The starting design is an 85-residue minibinder whose three helices sit against a bacterial Toll/interleukin-1 receptor domain-containing protein. All structures and effects described here come from computation, not experiment.

The target sequence: MRHVDWDEIRKECGFREDSENREFEVAISFAGENRKLAKYIASQLELIDVPVFFDEYYESNYLGKAWSKEFERIFVRDSRLVVCILDSNHKDKIWPTFERDCFKKRVPAEDVIPIYLDDTVFVGIPDDIVGIKYKWDDSNPDWQKEVEDKIVFKIWERLE

The starting design: ESRNPEIYRVLLDYAKEMDALDKAGDHEAALDALIEMREDFKAMMREVEEESDDDDDDDVEARIASYVRLYKRIAFKYAAVLLAA

Predicted structure:
Amino acid sequence: MRHVDWDEIRKECGFREDSENREFEVAISFAGENRKLAKYIASQLELIDVPVFFDEYYESNYLGKAWSKEFERIFVRDSRLVVCILDSNHKDKIWPTFERDCFKKRVPAEDVIPIYLDDTVFVGIPDDIVGIKYKWDDSNPDWQKEVEDKIVFKIWERLE
Amino acid sequence: ESRNPEIYRVLLDYAKEMDALDKAGDHEAALDALIEMREDFKAMMREVEEESDDDDDDDVEARIASYVRLYKRIAFKYAAVLLAA
Repeated sequence: MRHVDWDEIRKECGFREDSENREFEVAISFAGENRKLAKYIASQLELIDVPVFFDEYYESNYLGKAWSKEFERIFVRDSRLVVCILDSNHKDKIWPTFERDCFKKRVPAEDVIPIYLDDTVFVGIPDDIVGIKYKWDDSNPDWQKEVEDKIVFKIWERLE
Repeated sequence: ESRNPEIYRVLLDYAKEMDALDKAGDHEAALDALIEMREDFKAMMREVEEESDDDDDDDVEARIASYVRLYKRIAFKYAAVLLAA
């Protein structure tokens, strides 16, 4: 193994000191049709050492009520940012419960990042919440790079 | 305001490379990538500072702080992984 100045690297990196008593920095709400996108976003955030709440079977676990109190805790107060992957599927299946139990209870509301995948309207989201418009097409061979550029780096910037 | 996404891209690409090399068991190559990332990052930060010899010091400092914070996250993660290996 090459000689590495681990002391210098430690001085540059420090310790991870910014937990602020929250278990997660990002929590992701998504409909099952968008699982592939949600999983990719979570994986990229983990590569850059961002603690992410991502449940691969989120739709059934959240709506099945087996974990509803734990999910409410995570989305309301135990995540610094909440990412909502929004489209007609989310509006039809998840948003009514999520808006009532999580979104309306969260403070500050601007720590929610809506990602609009289509033109579905969400009346309850205030106009001053800055969202991301992104028409995801996973048949595009460059879709992962687009997601990194248009979503992952913008989430990173919001974590300041 | 607008930040250079190219610097984020370089750092994320190094994180992907180090993760893939670590999962393949090539920890020496992963360490080489970490060292290369450090040198590239130092060079990029010097370039950002040289381009910003204007009155907008606060904006430049905010941009550099964001890049440093991302670099530190990635470097800390993979340094810890490689020490454990």

Binder helix 1 lies along the target's helical residues Leu47, Glu148, Phe153 and Trp156. Helix 2 meets the target's N-terminal region around Arg2 and Trp6, while helix 3 spans both areas and touches the target loop at Asp49. Each trial edits the best binder so far, which we call the baseline.

## Trial 1: positions 78 and 79

True or false: p.Tyr78Trp with p.Ala79Tyr changes predicted binding very little? True, and the baseline stays.

On helix 3, Ala79 touches target Trp6. The larger Tyr79 also reaches target Ile9 and hydrogen-bonds to Arg10. Next door, Tyr78 only grazes target Leu47, and Trp78 finds no lasting partner. Extra contacts, then, need not add up to a better design.

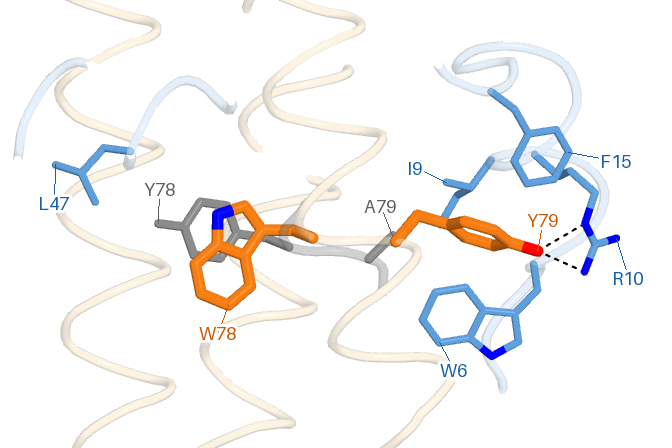
Edits p.Ala79Tyr and p.Tyr78Trp, with old side chains gray, new ones orange, and target Trp6, Ile9, Arg10, Phe15 and Leu47 blue. Here and below, any dashes link polar atoms that lie close in one sampled model; the text follows the consensus of the predictions, so the two can differ.

## Trial 2: positions 8 and 70

Is p.Tyr8Trp with p.Leu70Trp bad news for binding? No, the prediction is neither good nor bad, so neither edit is kept.

On helix 1, Trp8 still lies against target Phe153 and Trp156, exchanging Glu157 for Glu160. On helix 3, Trp70 keeps target Trp156 but leaves Ile48 for Val50 and Leu159. The bigger side chains seem to trade one set of contacts for a comparable one.

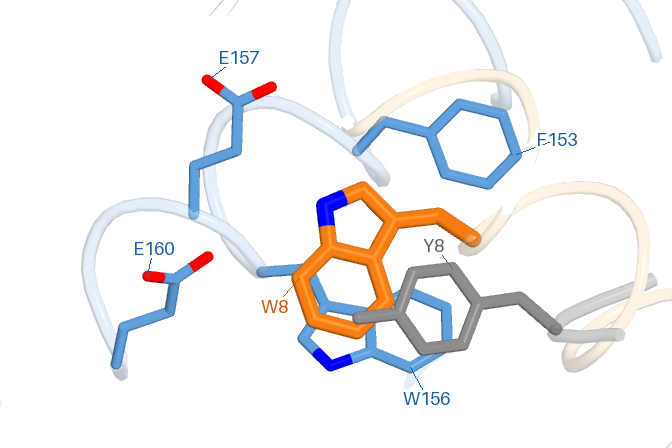
Edit p.Tyr8Trp beside target Phe153, Trp156, Glu157 and Glu160.

## Trial 3: positions 5 and 8

After p.Pro5Glu and p.Tyr8Phe, does predicted binding go down? No, it goes up instead, and both edits enter the baseline.

Pro5 hardly reaches target Phe153, whereas Glu5 rests against it. Phe8 keeps target Phe153 and Trp156, leaves Glu157, and gains Ile48 and Val152. Without its hydroxyl, the ring probably settles more easily into this hydrophobic patch, although we cannot divide the credit between the edits.

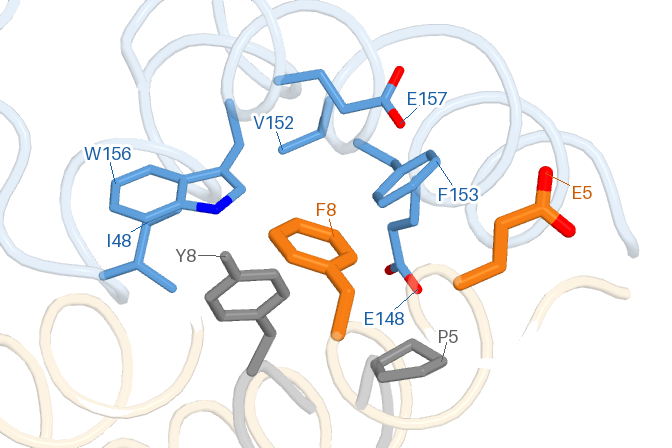
Edits p.Tyr8Phe and p.Pro5Glu with target Ile48, Val152, Phe153 and Trp156.

## Trial 4: positions 8 and 79

True or false: against this baseline, p.Phe8Val with p.Ala79Val makes little difference? False; predicted binding deteriorates sharply, and the pair is dropped.

Val8 retains target Phe153 but loses Ile48, Val152 and Trp156. Val79 leans on target Trp6 and Ile9, where alanine only brushes Ile9. That gain apparently cannot make up for a side chain too short to fill the hydrophobic patch.

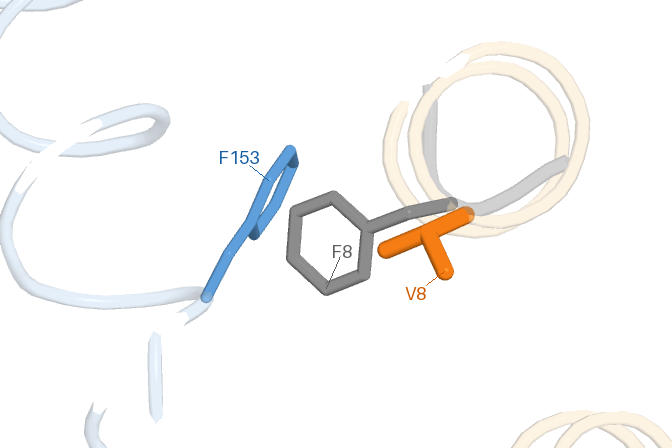
Edit p.Phe8Val near target Phe153, with the old binder laid onto the new pose.

## Trial 5: positions 8 and 74

May I ask whether p.Phe8Val with p.Ile74Val is bad news? Yes, very bad news for predicted binding, and the baseline stands.

Val8 again holds only target Phe153. On helix 3, Val74 touches target Ile48 as isoleucine does, with one carbon fewer. The missing ring is the likelier culprit, though both edits remove hydrophobic bulk near target Ile48.

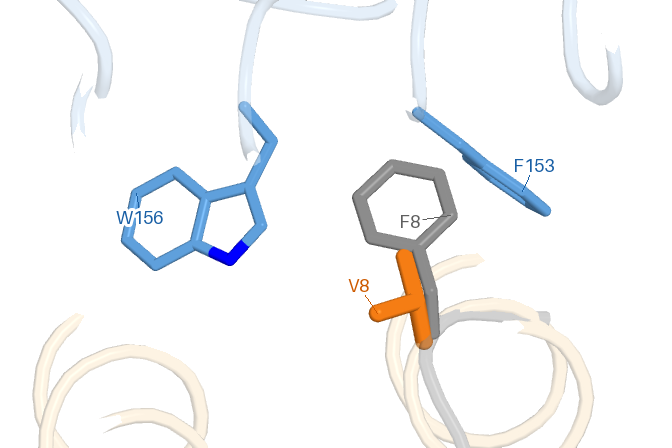
Edit p.Phe8Val in overlaid poses, beside target Phe153 and Trp156.

## Trial 6: positions 9 and 83

Does binding fall after p.Arg9Lys and p.Leu83Ile? No, it is predicted to stay level, and we keep the baseline.

On helix 1, Arg9 forms salt bridges with target Glu148 and Asp149 but sits near the positive Lys145. Lys9 keeps only the Asp149 bridge and escapes that like charge, so the effects may cancel. Near the end of helix 3, Leu83 has no stable contact, and Ile83 merely skims target Arg10.

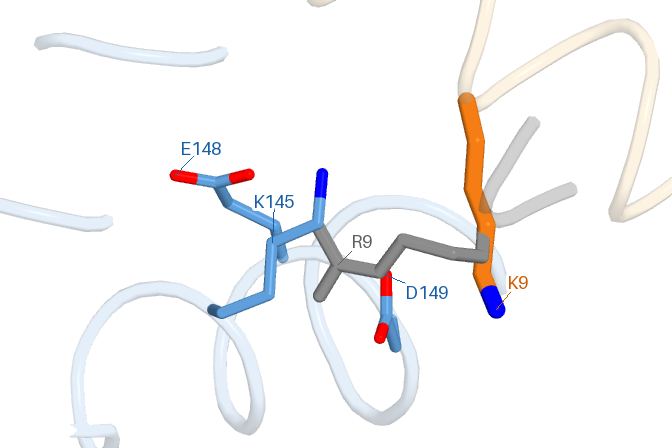
Edit p.Arg9Lys with target Lys145, Glu148 and Asp149.

## Trial 7: positions 9 and 12

True or false: p.Arg9Ser with p.Leu12Tyr leaves binding much as it is? False; computed binding deteriorates, and neither edit stays.

Short, neutral Ser9 loses arginine's salt bridges to target Glu148 and Asp149. Tyr12 keeps leucine's contact with target Glu148, adds Ile48 and hydrogen-bonds to Gln44, while binder Phe8 loses its hold on Ile48. The cost could come from the missing charge, from tyrosine crowding Phe8, or from both.

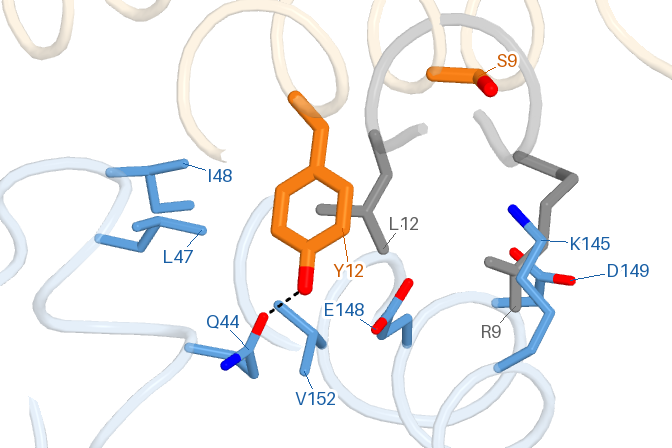
Edits p.Leu12Tyr and p.Arg9Ser with target Gln44, Ile48, Glu148 and Asp149.

## Trial 8: positions 15 and 19

Would you call p.Ala15Tyr with p.Asp19Ile bad news? Yes, predicted binding is far weaker, so the baseline holds.

Both original residues face target Leu47 from helix 1. Tyr15 still touches it, but Ile19 does not, and binder Ser66 loses its hydrogen bond to target Glu160. A bulky ring may fit poorly where alanine sits, though the contacts do not fully explain so large a drop.

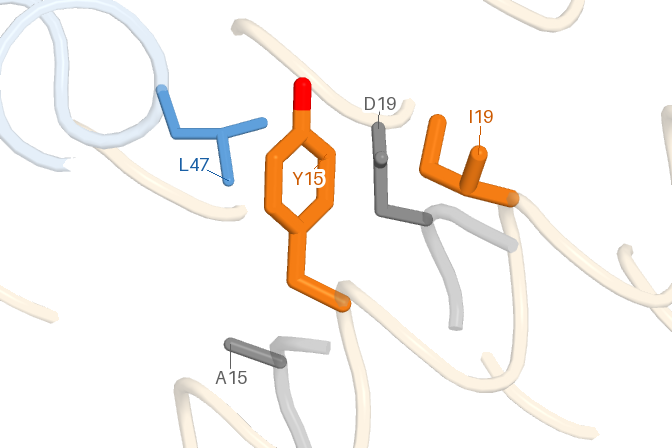
Edits p.Ala15Tyr and p.Asp19Ile beside target Leu47.

## Trial 9: positions 4 and 15

With p.Asn4Tyr and p.Ala15Ile, does modelled binding go down? Yes, it goes down, and both are set aside.

Asn4 rests on target Phe153, which Tyr4 scarcely meets. Ile15 keeps target Leu47, but the binder shifts: its Leu70 leaves target Ile48, and its Arg73 loses bonds to target Glu25 and the Asp49 backbone. New contacts elsewhere apparently fail to compensate. Bulk at position 15 is again a suspect, though it is not tested alone.

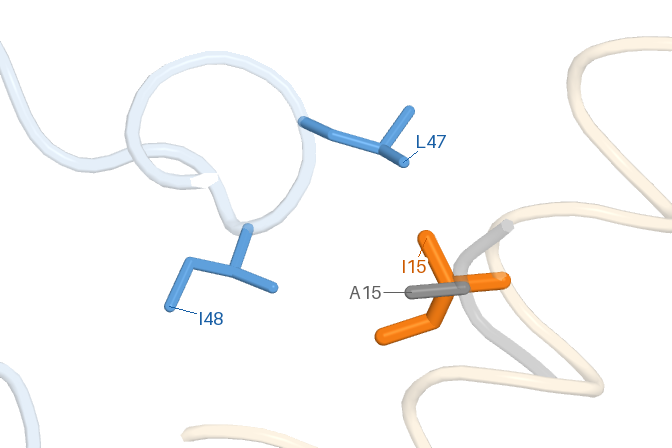
Edit p.Ala15Ile with target Leu47 and Ile48.

## Trial 10: positions 5 and 74

True or false: p.Glu5Arg with p.Ile74Phe hardly alters binding? False; predicted binding deteriorates greatly, and we discard the pair.

Arg5 still touches target Phe153, and Phe74 still touches target Ile48, but binder Leu70 loses Ile48. The ring may crowd its neighbor, or reversing the charge near binder Arg9 may be costly. The small change in contacts leaves the size of the loss unexplained.

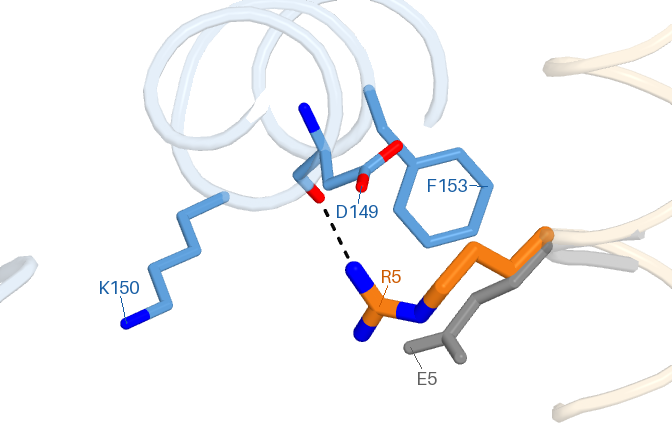
Edit p.Glu5Arg in overlaid poses, with target Asp149, Lys150 and Phe153.

## Trial 11: positions 77 and 78

Are p.Lys77His and p.Tyr78Phe bad news for predicted binding? No, neither good nor bad, and the baseline remains.

His77 stays against target Asp49 but lacks lysine's hydrogen bond to the Glu46 backbone. Phe78, like tyrosine, only brushes target Leu47. Neither that hydrogen bond nor the tyrosine hydroxyl appears essential.

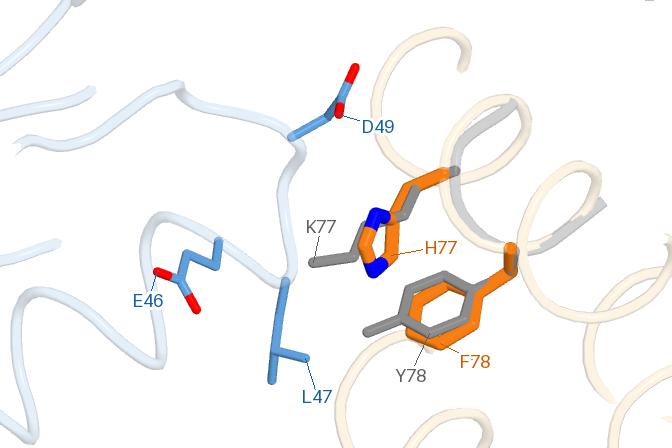
Edits p.Lys77His and p.Tyr78Phe in overlaid poses, with target Glu46, Leu47 and Asp49.

## Trial 12: positions 8 and 77

After p.Phe8Val and p.Lys77His, is binding expected to fall? Yes, steeply, and neither is carried forward.

In the baseline, Phe8 fills the hydrophobic patch and Lys77 meets target Glu46 and Asp49. The edited binder cannot be placed reliably, so its contacts are unknown. Since His77 is tolerated alongside Phe78, suspicion falls on Val8.

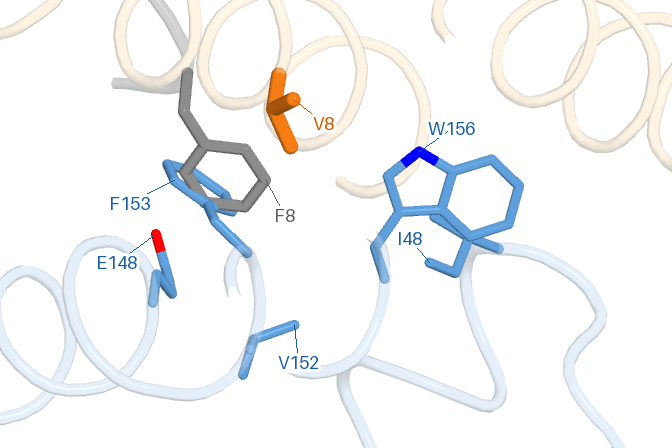
Edit p.Phe8Val with target Ile48, Val152, Phe153 and Trp156.

## Trial 13: positions 5 and 8

True or false: p.Glu5Met with p.Phe8Val has little effect? False; computed binding is far poorer, and the baseline is unchanged.

Position 5 moves from target Phe153 to Asp149, and Val8 once more reaches only Phe153. Binder Arg9 and Leu12 also settle against that target ring, but they do not seem to replace phenylalanine's reach across the patch.

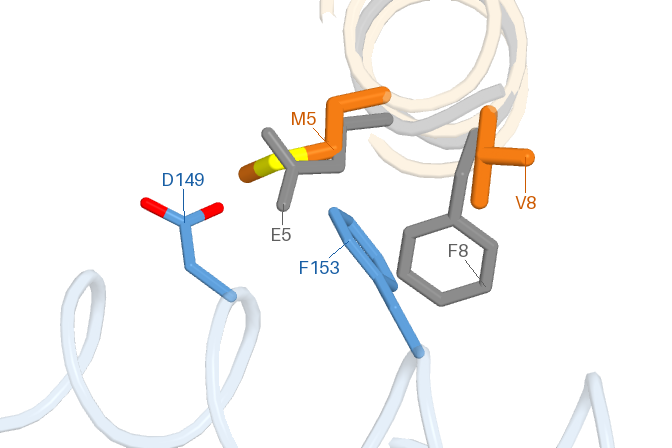
Edits p.Phe8Val and p.Glu5Met in overlaid poses, with target Asp149 and Phe153.

## Trial 14: positions 4 and 76

May I ask whether p.Asn4Arg with p.Phe76Glu is bad news? No, it is good news for predicted binding, and both edits join the baseline.

On helix 1, Arg4 keeps asparagine's contact with target Phe153 and adds a salt bridge to Glu157. On helix 3, Phe76 only grazes target Ile9, Glu12 and Cys13, whereas Glu76 lies along Cys13, Gly14 and Phe15. Charge pairing at one site and a closer fit at the other may both help.

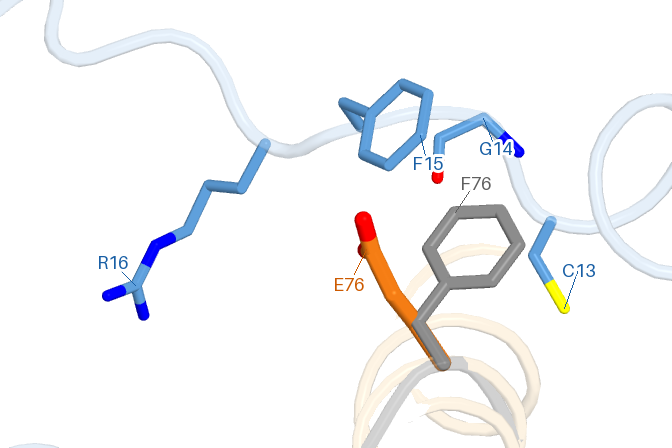
Edit p.Phe76Glu in overlaid poses, with target Cys13, Gly14, Phe15 and Arg16.

## Trial 15: positions 1 and 72

Does predicted binding drop after p.Glu1Met and p.Lys72Asn? No, it stays level, and the edits are not adopted.

The binder's first residue stays clear of the target either way. On helix 3, Lys72 touches target Cys13, while Asn72 hydrogen-bonds to target Arg10. The pose moves, and binder Phe41, Met45 and Val68 replace Leu31 against target Trp6, apparently an even exchange.

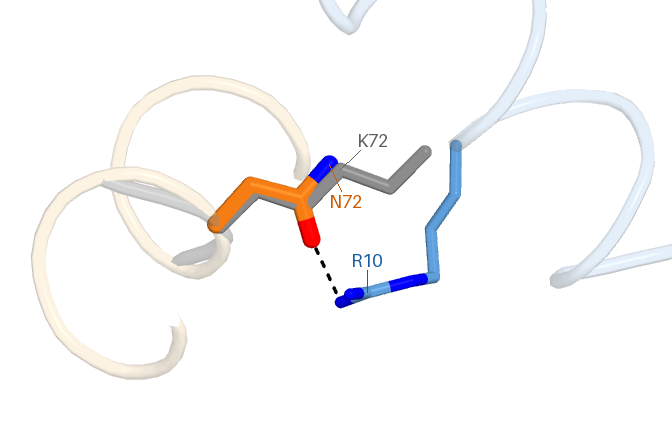
Edit p.Lys72Asn in overlaid poses, beside target Arg10.

## Trial 16: positions 51 and 72

True or false: p.Glu51Asp with p.Lys72Asn changes modelled binding very little? True, so the baseline stays.

Neither acid at position 51, on helix 2, engages the target. Asn72 keeps lysine's contact with target Cys13 and hydrogen-bonds to the backbone of Cys13 and Gly14, while binder Glu76 loses Cys13. Such bonds may gain little when they replace bonds to water.

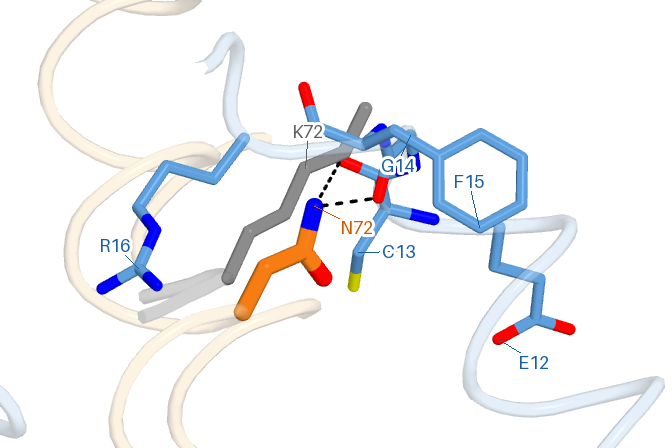
Edit p.Lys72Asn with target Glu12 through Arg16.

## Trial 17: positions 6 and 72

Is p.Glu6Arg with p.Lys72Asn bad news for binding? No, the prediction is neither better nor worse, and we retain the baseline.

Position 6, on helix 1, has no lasting target contact with either charge. Asn72 now meets target Phe15 in place of Cys13, and binder Glu76 loses both. Asparagine's changing partners suggest that position 72 is not a firm anchor.

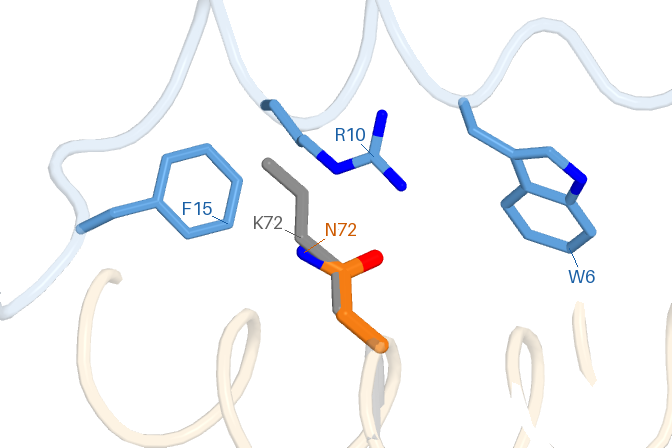
Edit p.Lys72Asn in overlaid poses, with target Trp6, Arg10 and Phe15.

## What does this target want?

The best design carries p.Asn4Arg, p.Pro5Glu, p.Tyr8Phe and p.Phe76Glu. It is predicted to bind better than the start, with a confidently modelled interface.

Its sequence: ESRREEIFRVLLDYAKEMDALDKAGDHEAALDALIEMREDFKAMMREVEEESDDDDDDDVEARIASYVRLYKRIAEKYAAVLLAA

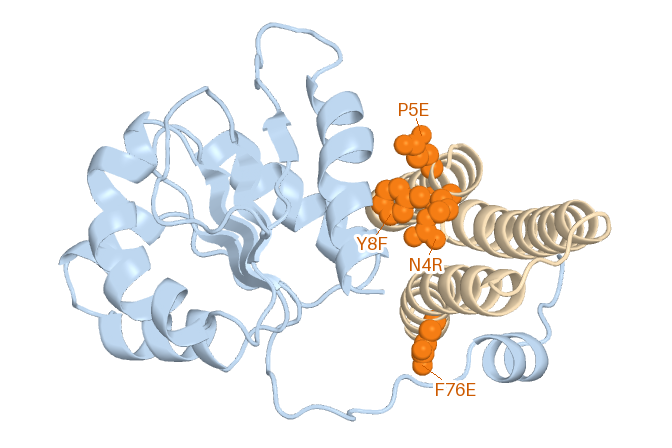
The final complex, with the target pale blue, the binder pale orange, and side chains that differ from the start as orange spheres.

Most clearly, the predictions favor an aromatic ring at binder position 8, where phenylalanine spans target Ile48, Val152, Phe153 and Trp156. Every pair containing valine there fares far worse. They also favor Glu5, gained together with Phe8, and the pairing of Arg4, which reaches target Glu157, with Glu76 along target Cys13 to Phe15.

Around this core, the favored design keeps a positive side chain at position 9, facing target Glu148 and Asp149, and a small alanine at 15 against target Leu47. Its aliphatic Leu70 and Ile74 cover target Ile48. Its Arg73 and Asp32 form salt bridges to target Glu25 and Arg2, respectively, though neither position is tested.

The predictions argue against shrinking position 8 and, more tentatively, against enlarging 15, removing the charge at 9, or combining Arg5 with Phe74. The edits tried at positions 72, 77, 78 and 83 offer no evident gain. Because all the edits come in pairs, each preference at a single position remains an inference.